The target is an MBL fold metallo-hydrolase from Actinomycetes.

Target sequence: MTRRLPDISAGSALTLHVAGRRIELLHPGRPAHTTGDLIAWLPEERVLFSGDLVFAGLTPLVFMGSVDGALAAVDWLESLQPDVVVPGHGPVLTATGITRVLDEHRRYYRLLLDTAQDGLSRGLTPLQAARQVDLGEFTDWADAERIVLNLHRVYADHAGRDFDVIAAFGDAVAWLGHPMHTSV

Starting nanobody sequence: QVQLVESGGGLVQAGGSLRLSCAASGRLDDDYLVGWFRQAPGKERESVAAIFWRDGSTHYADSVKGRFTISRDNSKNTVYLQMNSLKPEDTAVYYCAALNGSGYVDSGDSFYWGQGTQVTVSS

Predicted complex (target, then binder):
């Protein structure tokens, strides 16, 4: 467990040397999965511990952060050129698996943005939009109900409104009862 | 896995107070949103109050603002709902719920639930 130092802020970096290894603790510089995301980067080994900026095999969750920030974070992680990504959840990624999963995240986040834009223009609630969206390739992702929470975040951010936690929490529960889809 | 156990429900007269507790068996870390739902007979379950573990920020349904207070005790891994100025329309089974924002849920969805505790407010 890496303890966050009291005077580390957004955009700050901390370099540690442990047993001769250089470890950089980095923040994406804006909200993404949450407001306080932190990665560990081993530049000599080219190993990236992404935390929950990467959900390999699961639906990403960004309702406590920002979808636009999560998109930017994907580009940022890719720019580090890692050989190995250890995600917050799911299997270790190497080689083409890194590119594939990062591209999947981009497509999911763009689906969220497109769905919210359409929903807002048509006067749909986030729950109504979630029920109408064609998940396509994401249908079999674990925790698919997270789309409801994520859409509440996108609606709030893009409408310039405070995030309504109670409405989001309630709508996510209202979604429960749909079958969970598991990828093969 | 997190197991949630509610307690503190009971019968109370209108205008009275109750304090509900929700004890978690697993650690609640910064990625949790923890809250209370309630379900009255013949009605849909509704969200009442929630607290983010990361910053301790609290959120309330309009129907309970100013009367209910959600709080936590990190050392006891427990969330509380202080319910004041209770009304007959607050009568319901109250459920504690926890959402794990880091993406790990045994049930195949994002939520852990308690068994519920009955609150009955007599007029």
């Amino acid at each position: 467990m890496t303890r966050r130092l009291p005077d580390i802020s957004a955009g700050s970096a901390l370099t540690l040397h442990v047993a001769g290894r250089r470890i950089e603790l980095l923040h994406p510089g804006r909200p993404a999965h949450t407001t306080g995301d932190l990665i560990a980067w081993l530049p000599e080994e080219r190993v990236l511990f992404s935390g929950d900026l990467v959900f390999a095999g699961l639906t990403p969750l960004v309702f406590m952060g920002s979808v636009d920030g999560a998109l930017a974070a994907v580009d940022w992680l890719e720019s580090l050129q890692p050989d190995v990504v250890v995600p917050g959840h799911g299997p270790v990624l190497t080689a083409t698996g890194i590119t594939r999963v990062l591209d999947e995240h981009r497509r999911y986040y763009r689906l969220l943005l497109d769905t919210a834009q359409d929903g807002l223009s048509r006067g749909l609630t986030p729950l109504q939009a979630a029920r109408q969206v064609d998940l396509g390739e994401f249908t079999d992702w674990a925790d698919a109900e997270r789309i409801v929470l994520n859409l509440h975040r996108v609606y709030a951010d893009h409408a310039g409104r405070d995030f309504d936690v109670i409405a989001a929490f309630g709508d996510a529960v209202a979604w429960l009862g749909h079958p969970m889809h598991t990828s093969v | 896995q997190v197991q949630l156990v509610e307690s503190g429900g009971g019968l109370v007269q209108a205008g009275g107070s109750l304090r509900l507790s929700c004890a978690a068996s697993g650690r609640l870390d910064d990625d949790y949103l923890v809250g209370w739902f309630r379900q009255a007979p013949g009605k849909e379950r509704e969200s009442v109050a929630a607290i983010f573990w990361r910053d301790g920020s609290t959120h309330y349904a309009d129907s309970v603002k100013g009367r209910f207070t959600i709080s936590r005790d990190n050392s006891k891994n427990t969330v509380y709902l202080q319910m004041n100025s209770l009304k007959p329309e607050d009568t319901a089974v109250y459920y504690c719920a926890a959402l794990n924002g880091s993406g790990y849920v045994d049930s195949g969805d994002s939520f852990y639930w308690g068994q519920g505790t009955q609150v009955t407010v007599s007029s």

Nothing was measured in a lab: all structures and outcomes here are computed predictions.

D109A+S110T yields a binder predicted to grip the target about as firmly as the starting design. In CDR3, A109 removes a negative charge from beside target E145. T110 keeps the serine's hydrogen bonds to target E145 and R146 and rests against E145, but a backbone hydrogen bond to that residue is lost. These changes may offset each other. The starting design remains the incumbent, the best design so far and the parent of the next mutant.

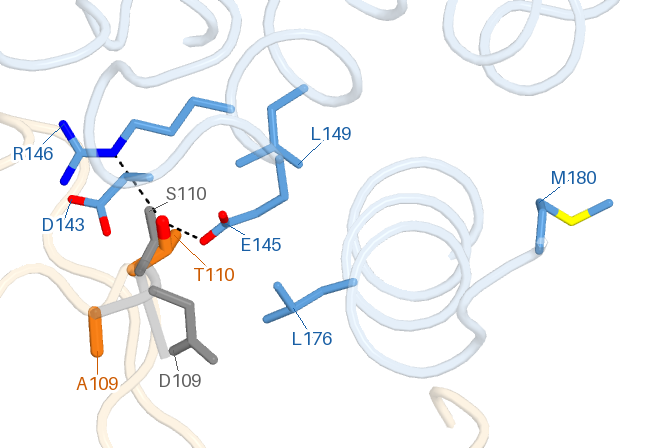
D109A+S110T near target D143, E145 and R146, with old side chains in gray, new ones in orange and target residues in blue. Throughout, dashed lines are the polar contacts of just the one model drawn; only those that persist from model to model count as bonds in the text.

The S102A+F111V mutant is predicted to bind worse than the incumbent. In CDR3, A102 loses the backbone hydrogen bond to target H89. F111 covers target F169, A172, V173 and L176, whereas the smaller valine reaches only L176, and the pose shifts. Uncovering this hydrophobic helical surface is a plausible cost. Neither swap is kept.

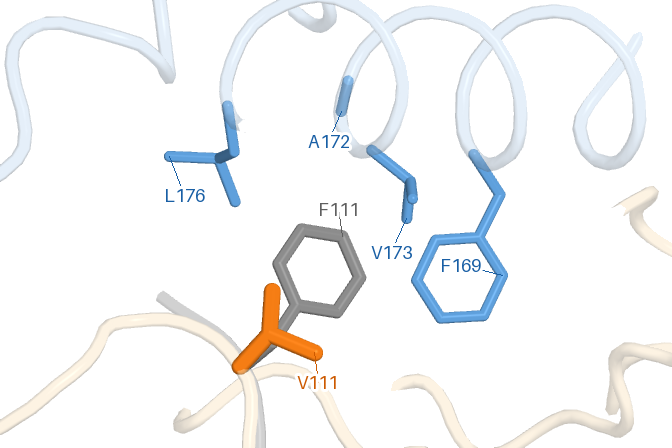
F111V beside target F169, A172, V173 and L176.

Relative to the incumbent, G35W+G103Q weakens the modelled association. G35 in CDR1 only grazes target F169, while tryptophan lies against I166 and F169. In CDR3, Q103 gives up the glycine's light contacts around target F55, L58 and H89. The binder adopts a different pose, suggesting that the original one cannot accommodate the added bulk. Both glycines stay.

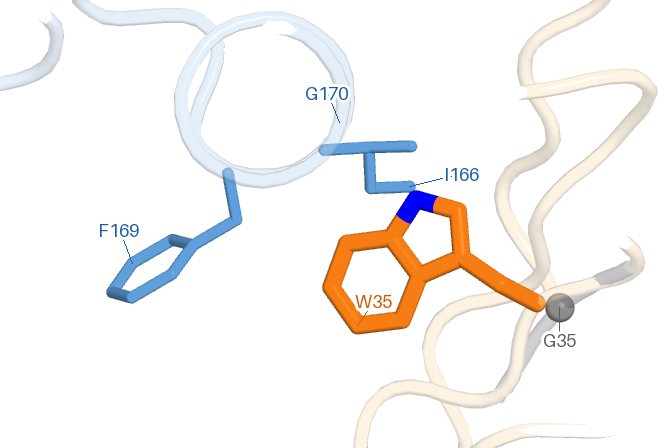
G35W near target I166, F169 and G170, with the old binder overlaid on the new pose.

L33R+S110L appears detrimental to predicted binding. In CDR1, R33 keeps the leucine's contact with target F169 but loses V165, and brings a charge to a nonpolar patch. L110 trades side-chain hydrogen bonds with target E145 and R146 for packing against E145 and L149. Either mismatch in polarity could be responsible, and the incumbent stands.

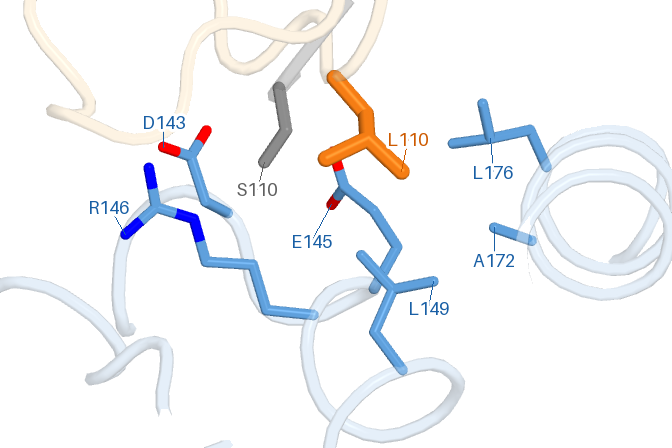
S110L among target E145, R146 and L149.

With G101L+F111L, predicted binding improves over the incumbent. G101 in CDR3 hardly reaches the target, but leucine settles against target L61 and F63 and adds a backbone hydrogen bond to R146. L111 retains target V173 and L176 while releasing F169 and A172. The pose shifts, and binder L99 moves from target L149 to F169. The new hydrophobic contact at 101 may outweigh the losses, although the swaps are not tested separately. Both are carried forward.

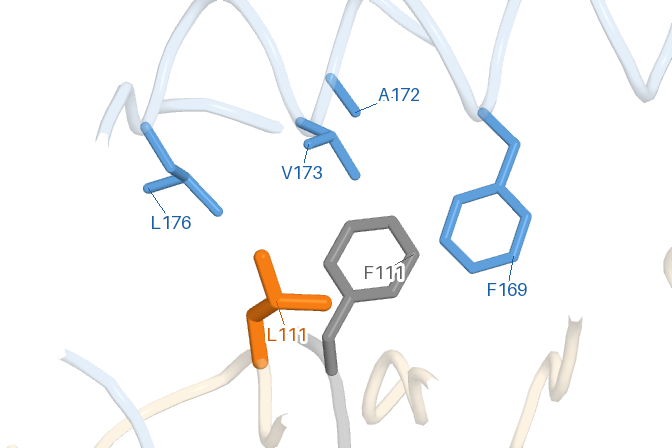
F111L beside target F169, A172, V173 and L176.

L33W+D109S gives a binder expected to hold the target about as firmly as the new incumbent. W33 extends the leucine's contacts with target V165 and F169 to F63, L149, F163 and A168, while position 109 has no stable contact before or after. However, binder F52 loses target F63 and V165, so the tryptophan may largely be taking over its neighbour's role. The pair is not adopted.

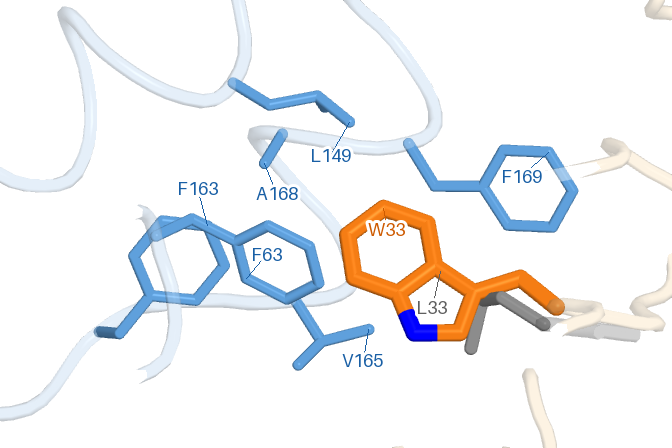
L33W among target F63, L149, F163, V165, A168 and F169.

The L33V+V105I mutant is predicted to bind far worse. The shorter V33 keeps target F169 but no longer reaches V165, and CDR3 position 105 only skims the target with either side chain. Binder F52 also loses target F63, and binder L101 loses target L61. Loosening across this hydrophobic cluster may explain the size of the drop. The incumbent is unchanged.

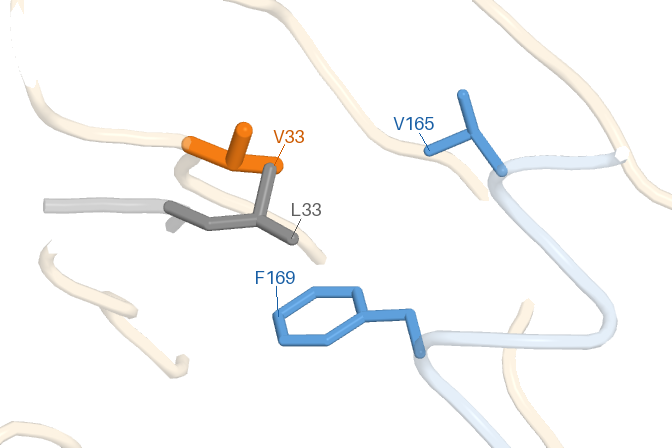
L33V beside target V165 and F169.

Compared with the incumbent, F52Q+N100Y weakens the computed association. F52 in CDR2 lies against target F63, M64 and V165, a nonpolar patch that the polar glutamine scarcely engages. CDR3 position 100 stays in marginal contact with target R146, and binder S102 loses its backbone hydrogen bond to target H89. Removal of the aromatic ring is a likely contributor, and both swaps are dropped.

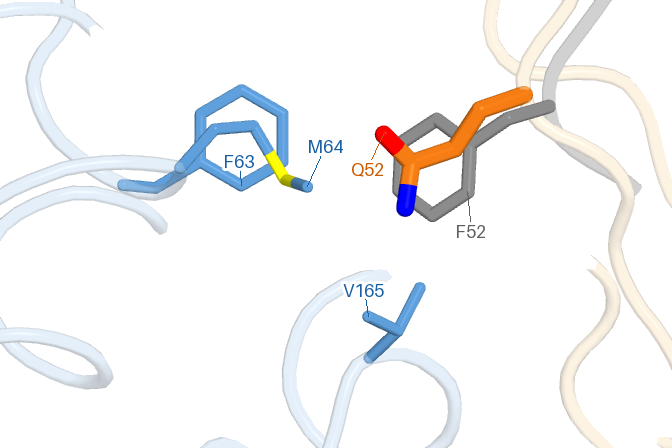
F52Q beside target F63, M64 and V165.

S102G+G103P appears inconsequential for predicted binding. The backbone hydrogen bond at binder position 102 moves from target H89 to R146, while P103 presses against H89, which the glycine only brushes. The loop seems to exchange one workable arrangement for another, and the incumbent is retained.

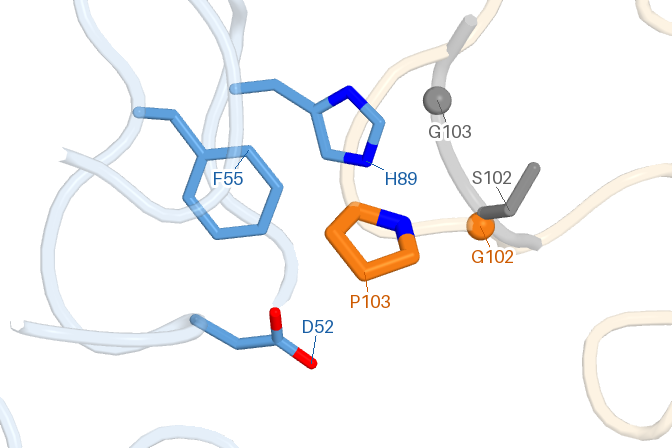
S102G+G103P near target D52, F55 and H89, with the old binder overlaid on the new pose.

With D109Q+L111T, predicted binding deteriorates. Position 109 has no lasting contact in either form, but T111 loses the leucine's hold on target V173 and L176. Together with the earlier valine mutant, this suggests that a short, branched side chain at 111 cannot adequately cover the target helix. Neither swap is kept.

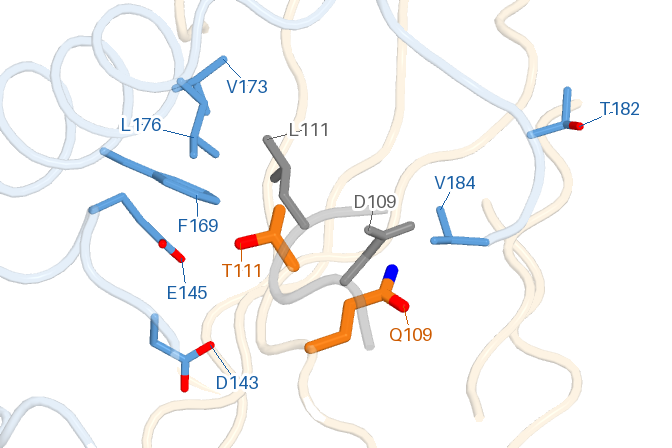
D109Q+L111T with target D143, E145, V173 and L176.

Y104G+S110K yields a binder predicted to grip the target more firmly than the incumbent. Where S110 offers a hydrogen bond to target E145, lysine forms salt bridges with D143 and E145 and also lies against L176. A long aliphatic chain with a positive tip seems well suited to acidic residues bordering a hydrophobic one. Y104G removes a CDR3 ring that makes only glancing contacts, and the backbone hydrogen bond of binder S102 moves from target H89 to R146, so loop adjustment may contribute too. Both swaps enter the incumbent.

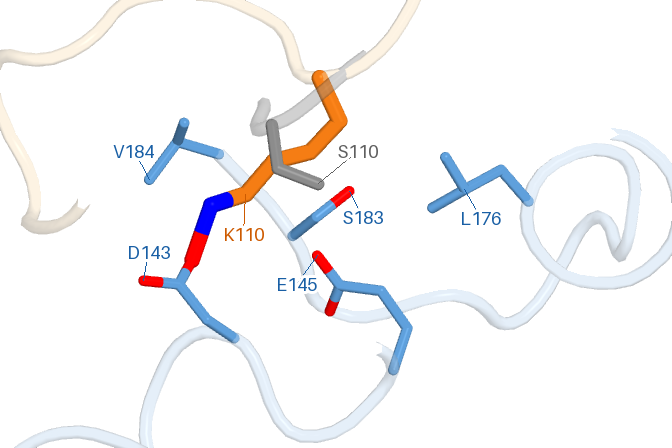
S110K near target D143, E145 and L176.

The G103V+G104T mutant is expected to bind worse than this incumbent. V103 turns light contacts with target L58 and H89 into closer packing, and T104 only grazes D143. The contacts do not explain the decline, though replacing adjacent glycines with β-branched residues could strain the loop. The mutant is set aside.

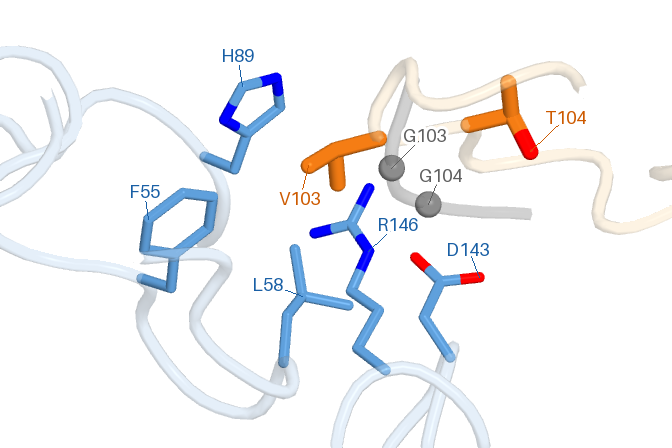
G103V+G104T near target L58, H89 and D143.

Relative to the incumbent, G103P+G104Y leaves the modelled association about the same. In place of lightly touching glycines, P103 rests on target L58 and H89, and the restored Y104 meets L58 and A142, with a backbone hydrogen bond to D143. These gains may be cancelled as binder L101 loses target L61 and binder S102 loses its bond to target R146. The glycines stay.

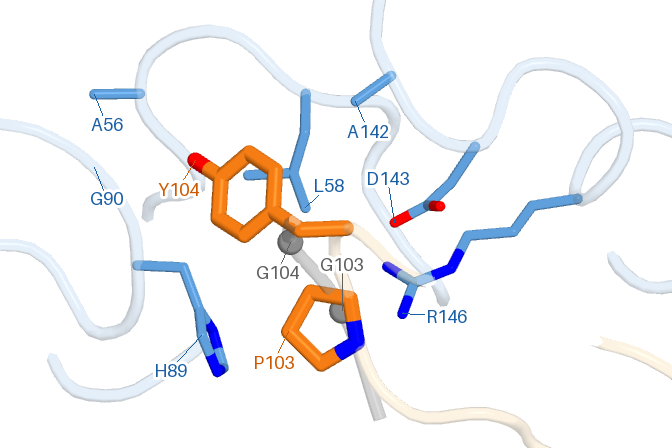
G103P+G104Y near target L58, H89, A142 and D143.

V34R+H59M appears highly detrimental to predicted binding. The direct contacts offer no explanation: position 34 in CDR1 still just brushes target F169, and M59 in CDR2 lies on V165 and I166 as the histidine does. Despite some gains elsewhere, binder F52 loses target F63 and V165. Position 34 usually points into the nanobody core, so arginine there might disturb the support for the loops. Both swaps are discarded.

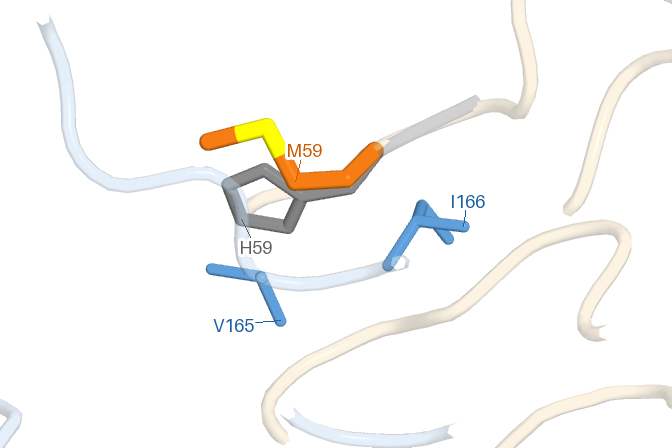
H59M beside target V165 and I166.

With S102G+K110R, predicted binding holds steady. G102 keeps the backbone hydrogen bond to target R146, which needs no serine side chain. R110 preserves the salt bridges to target D143 and E145 and the contact with L176, although it approaches the positively charged R146 and binder L101 loses target L61. Either basic residue seems acceptable at 110, and the incumbent stands.

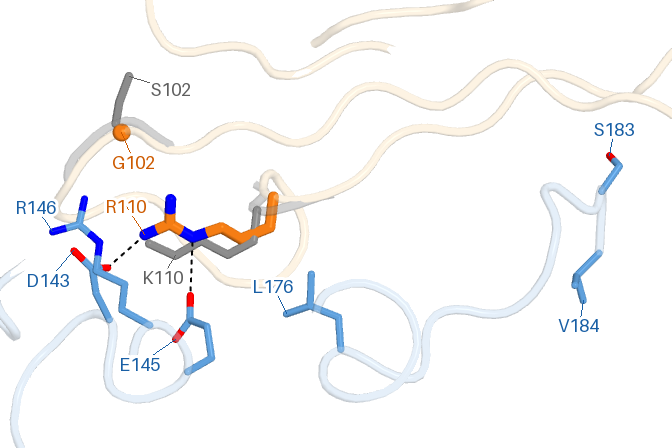
S102G+K110R near target D143, E145, R146 and L176.

G103N+D109E produces a binder computed to grip the target more firmly than the incumbent. Where the glycine makes only faint contacts, N103 fits against target F55 and L58 and hydrogen-bonds to R146. A compact, neutral amide plausibly suits this partly hydrophobic, partly charged site. E109, like the aspartate, has no stable target contact, though an indirect contribution cannot be excluded. Both swaps are carried forward.

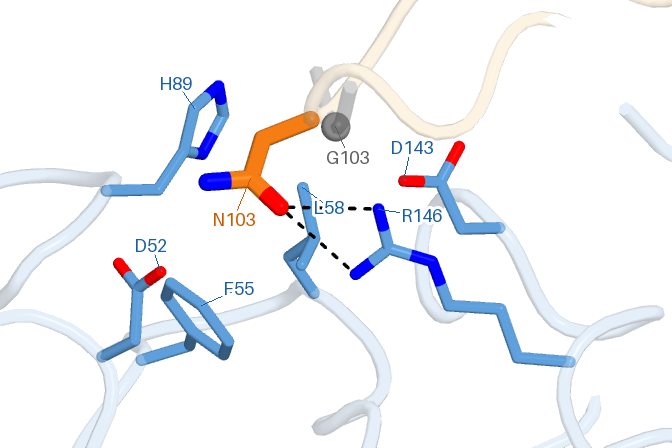
G103N among target F55, L58, H89 and R146.

The F52D+K110I mutant is predicted to bind far worse. D52 replaces the ring's packing against target F63, M64 and V165 with a faint touch on M64. I110 keeps target L176 but cannot form the salt bridges to D143 and E145. The pose shifts, probably because a hydrophobic anchor and an electrostatic one are removed together. The incumbent is retained.

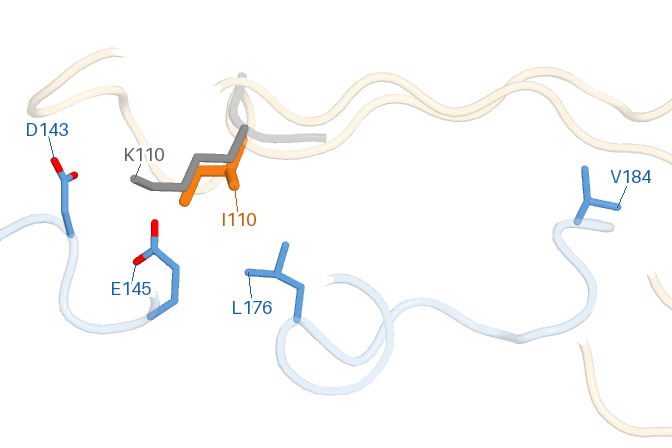
K110I near target D143, E145 and L176.

Against the incumbent, L101E+N103D greatly weakens the predicted association. Both new carboxylates form salt bridges with target R146, but E101 loses target F63, and D103 sits close to the like charges of target D52 and D143. Binder S102 also loses its backbone hydrogen bond to R146. Repulsion and the cost of burying charge probably outweigh the new salt bridges, and neither swap is kept.

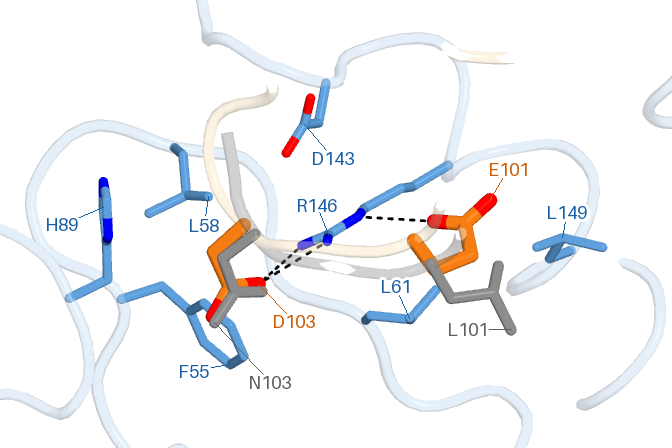
L101E+N103D near target F55, L58, L61, D143 and R146.

The best design overall is G101L+G103N+Y104G+D109E+S110K+F111L, with every swap in CDR3. It is predicted to bind far better than the starting design, and its interface is modelled with confidence.

Final sequence: QVQLVESGGGLVQAGGSLRLSCAASGRLDDDYLVGWFRQAPGKERESVAAIFWRDGSTHYADSVKGRFTISRDNSKNTVYLQMNSLKPEDTAVYYCAALNLSNGVDSGEKLYWGQGTQVTVSS

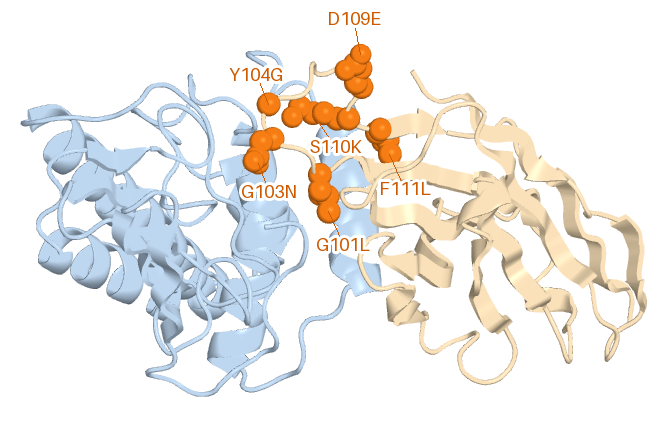
The whole final complex, with the target in pale blue, the binder in pale orange and side chains that differ from the start as orange spheres.

The predictions favor a binder that covers the target's hydrophobic helix from V165 to L176. Binder L33, F37, A50 and L99 surround target F169, binder S47 and H59 meet target I166, and binder L111 and W113 cover target V173. Position 33 seems to need a hydrophobic side chain at least as large as leucine, and position 111 is served by leucine or phenylalanine. The neighbouring target patch of L61, F63 and M64 is best matched by an aromatic ring at binder position 52 and leucine at 101.

Along the polar edge of the site, the predictions favor lysine or arginine at binder position 110, facing target D143 and E145. Target R146 is best met with neutral hydrogen bonds, here through the backbone at binder 101 and 102 and through N103. Position 102 tolerates glycine, and position 109 makes no stable contact in the best design.

Because the swaps come in pairs, what to avoid at any single position is an inference. Predicted binding falls in mutants with short or polar residues at 33, 52 or 111, bulk at 35, arginine at 34, a purely hydrophobic residue at 110, or valine or glutamine at 103. It also falls sharply with acidic residues at 101 and 103, where pairing with target R146 places charge among the target's hydrophobic and acidic residues.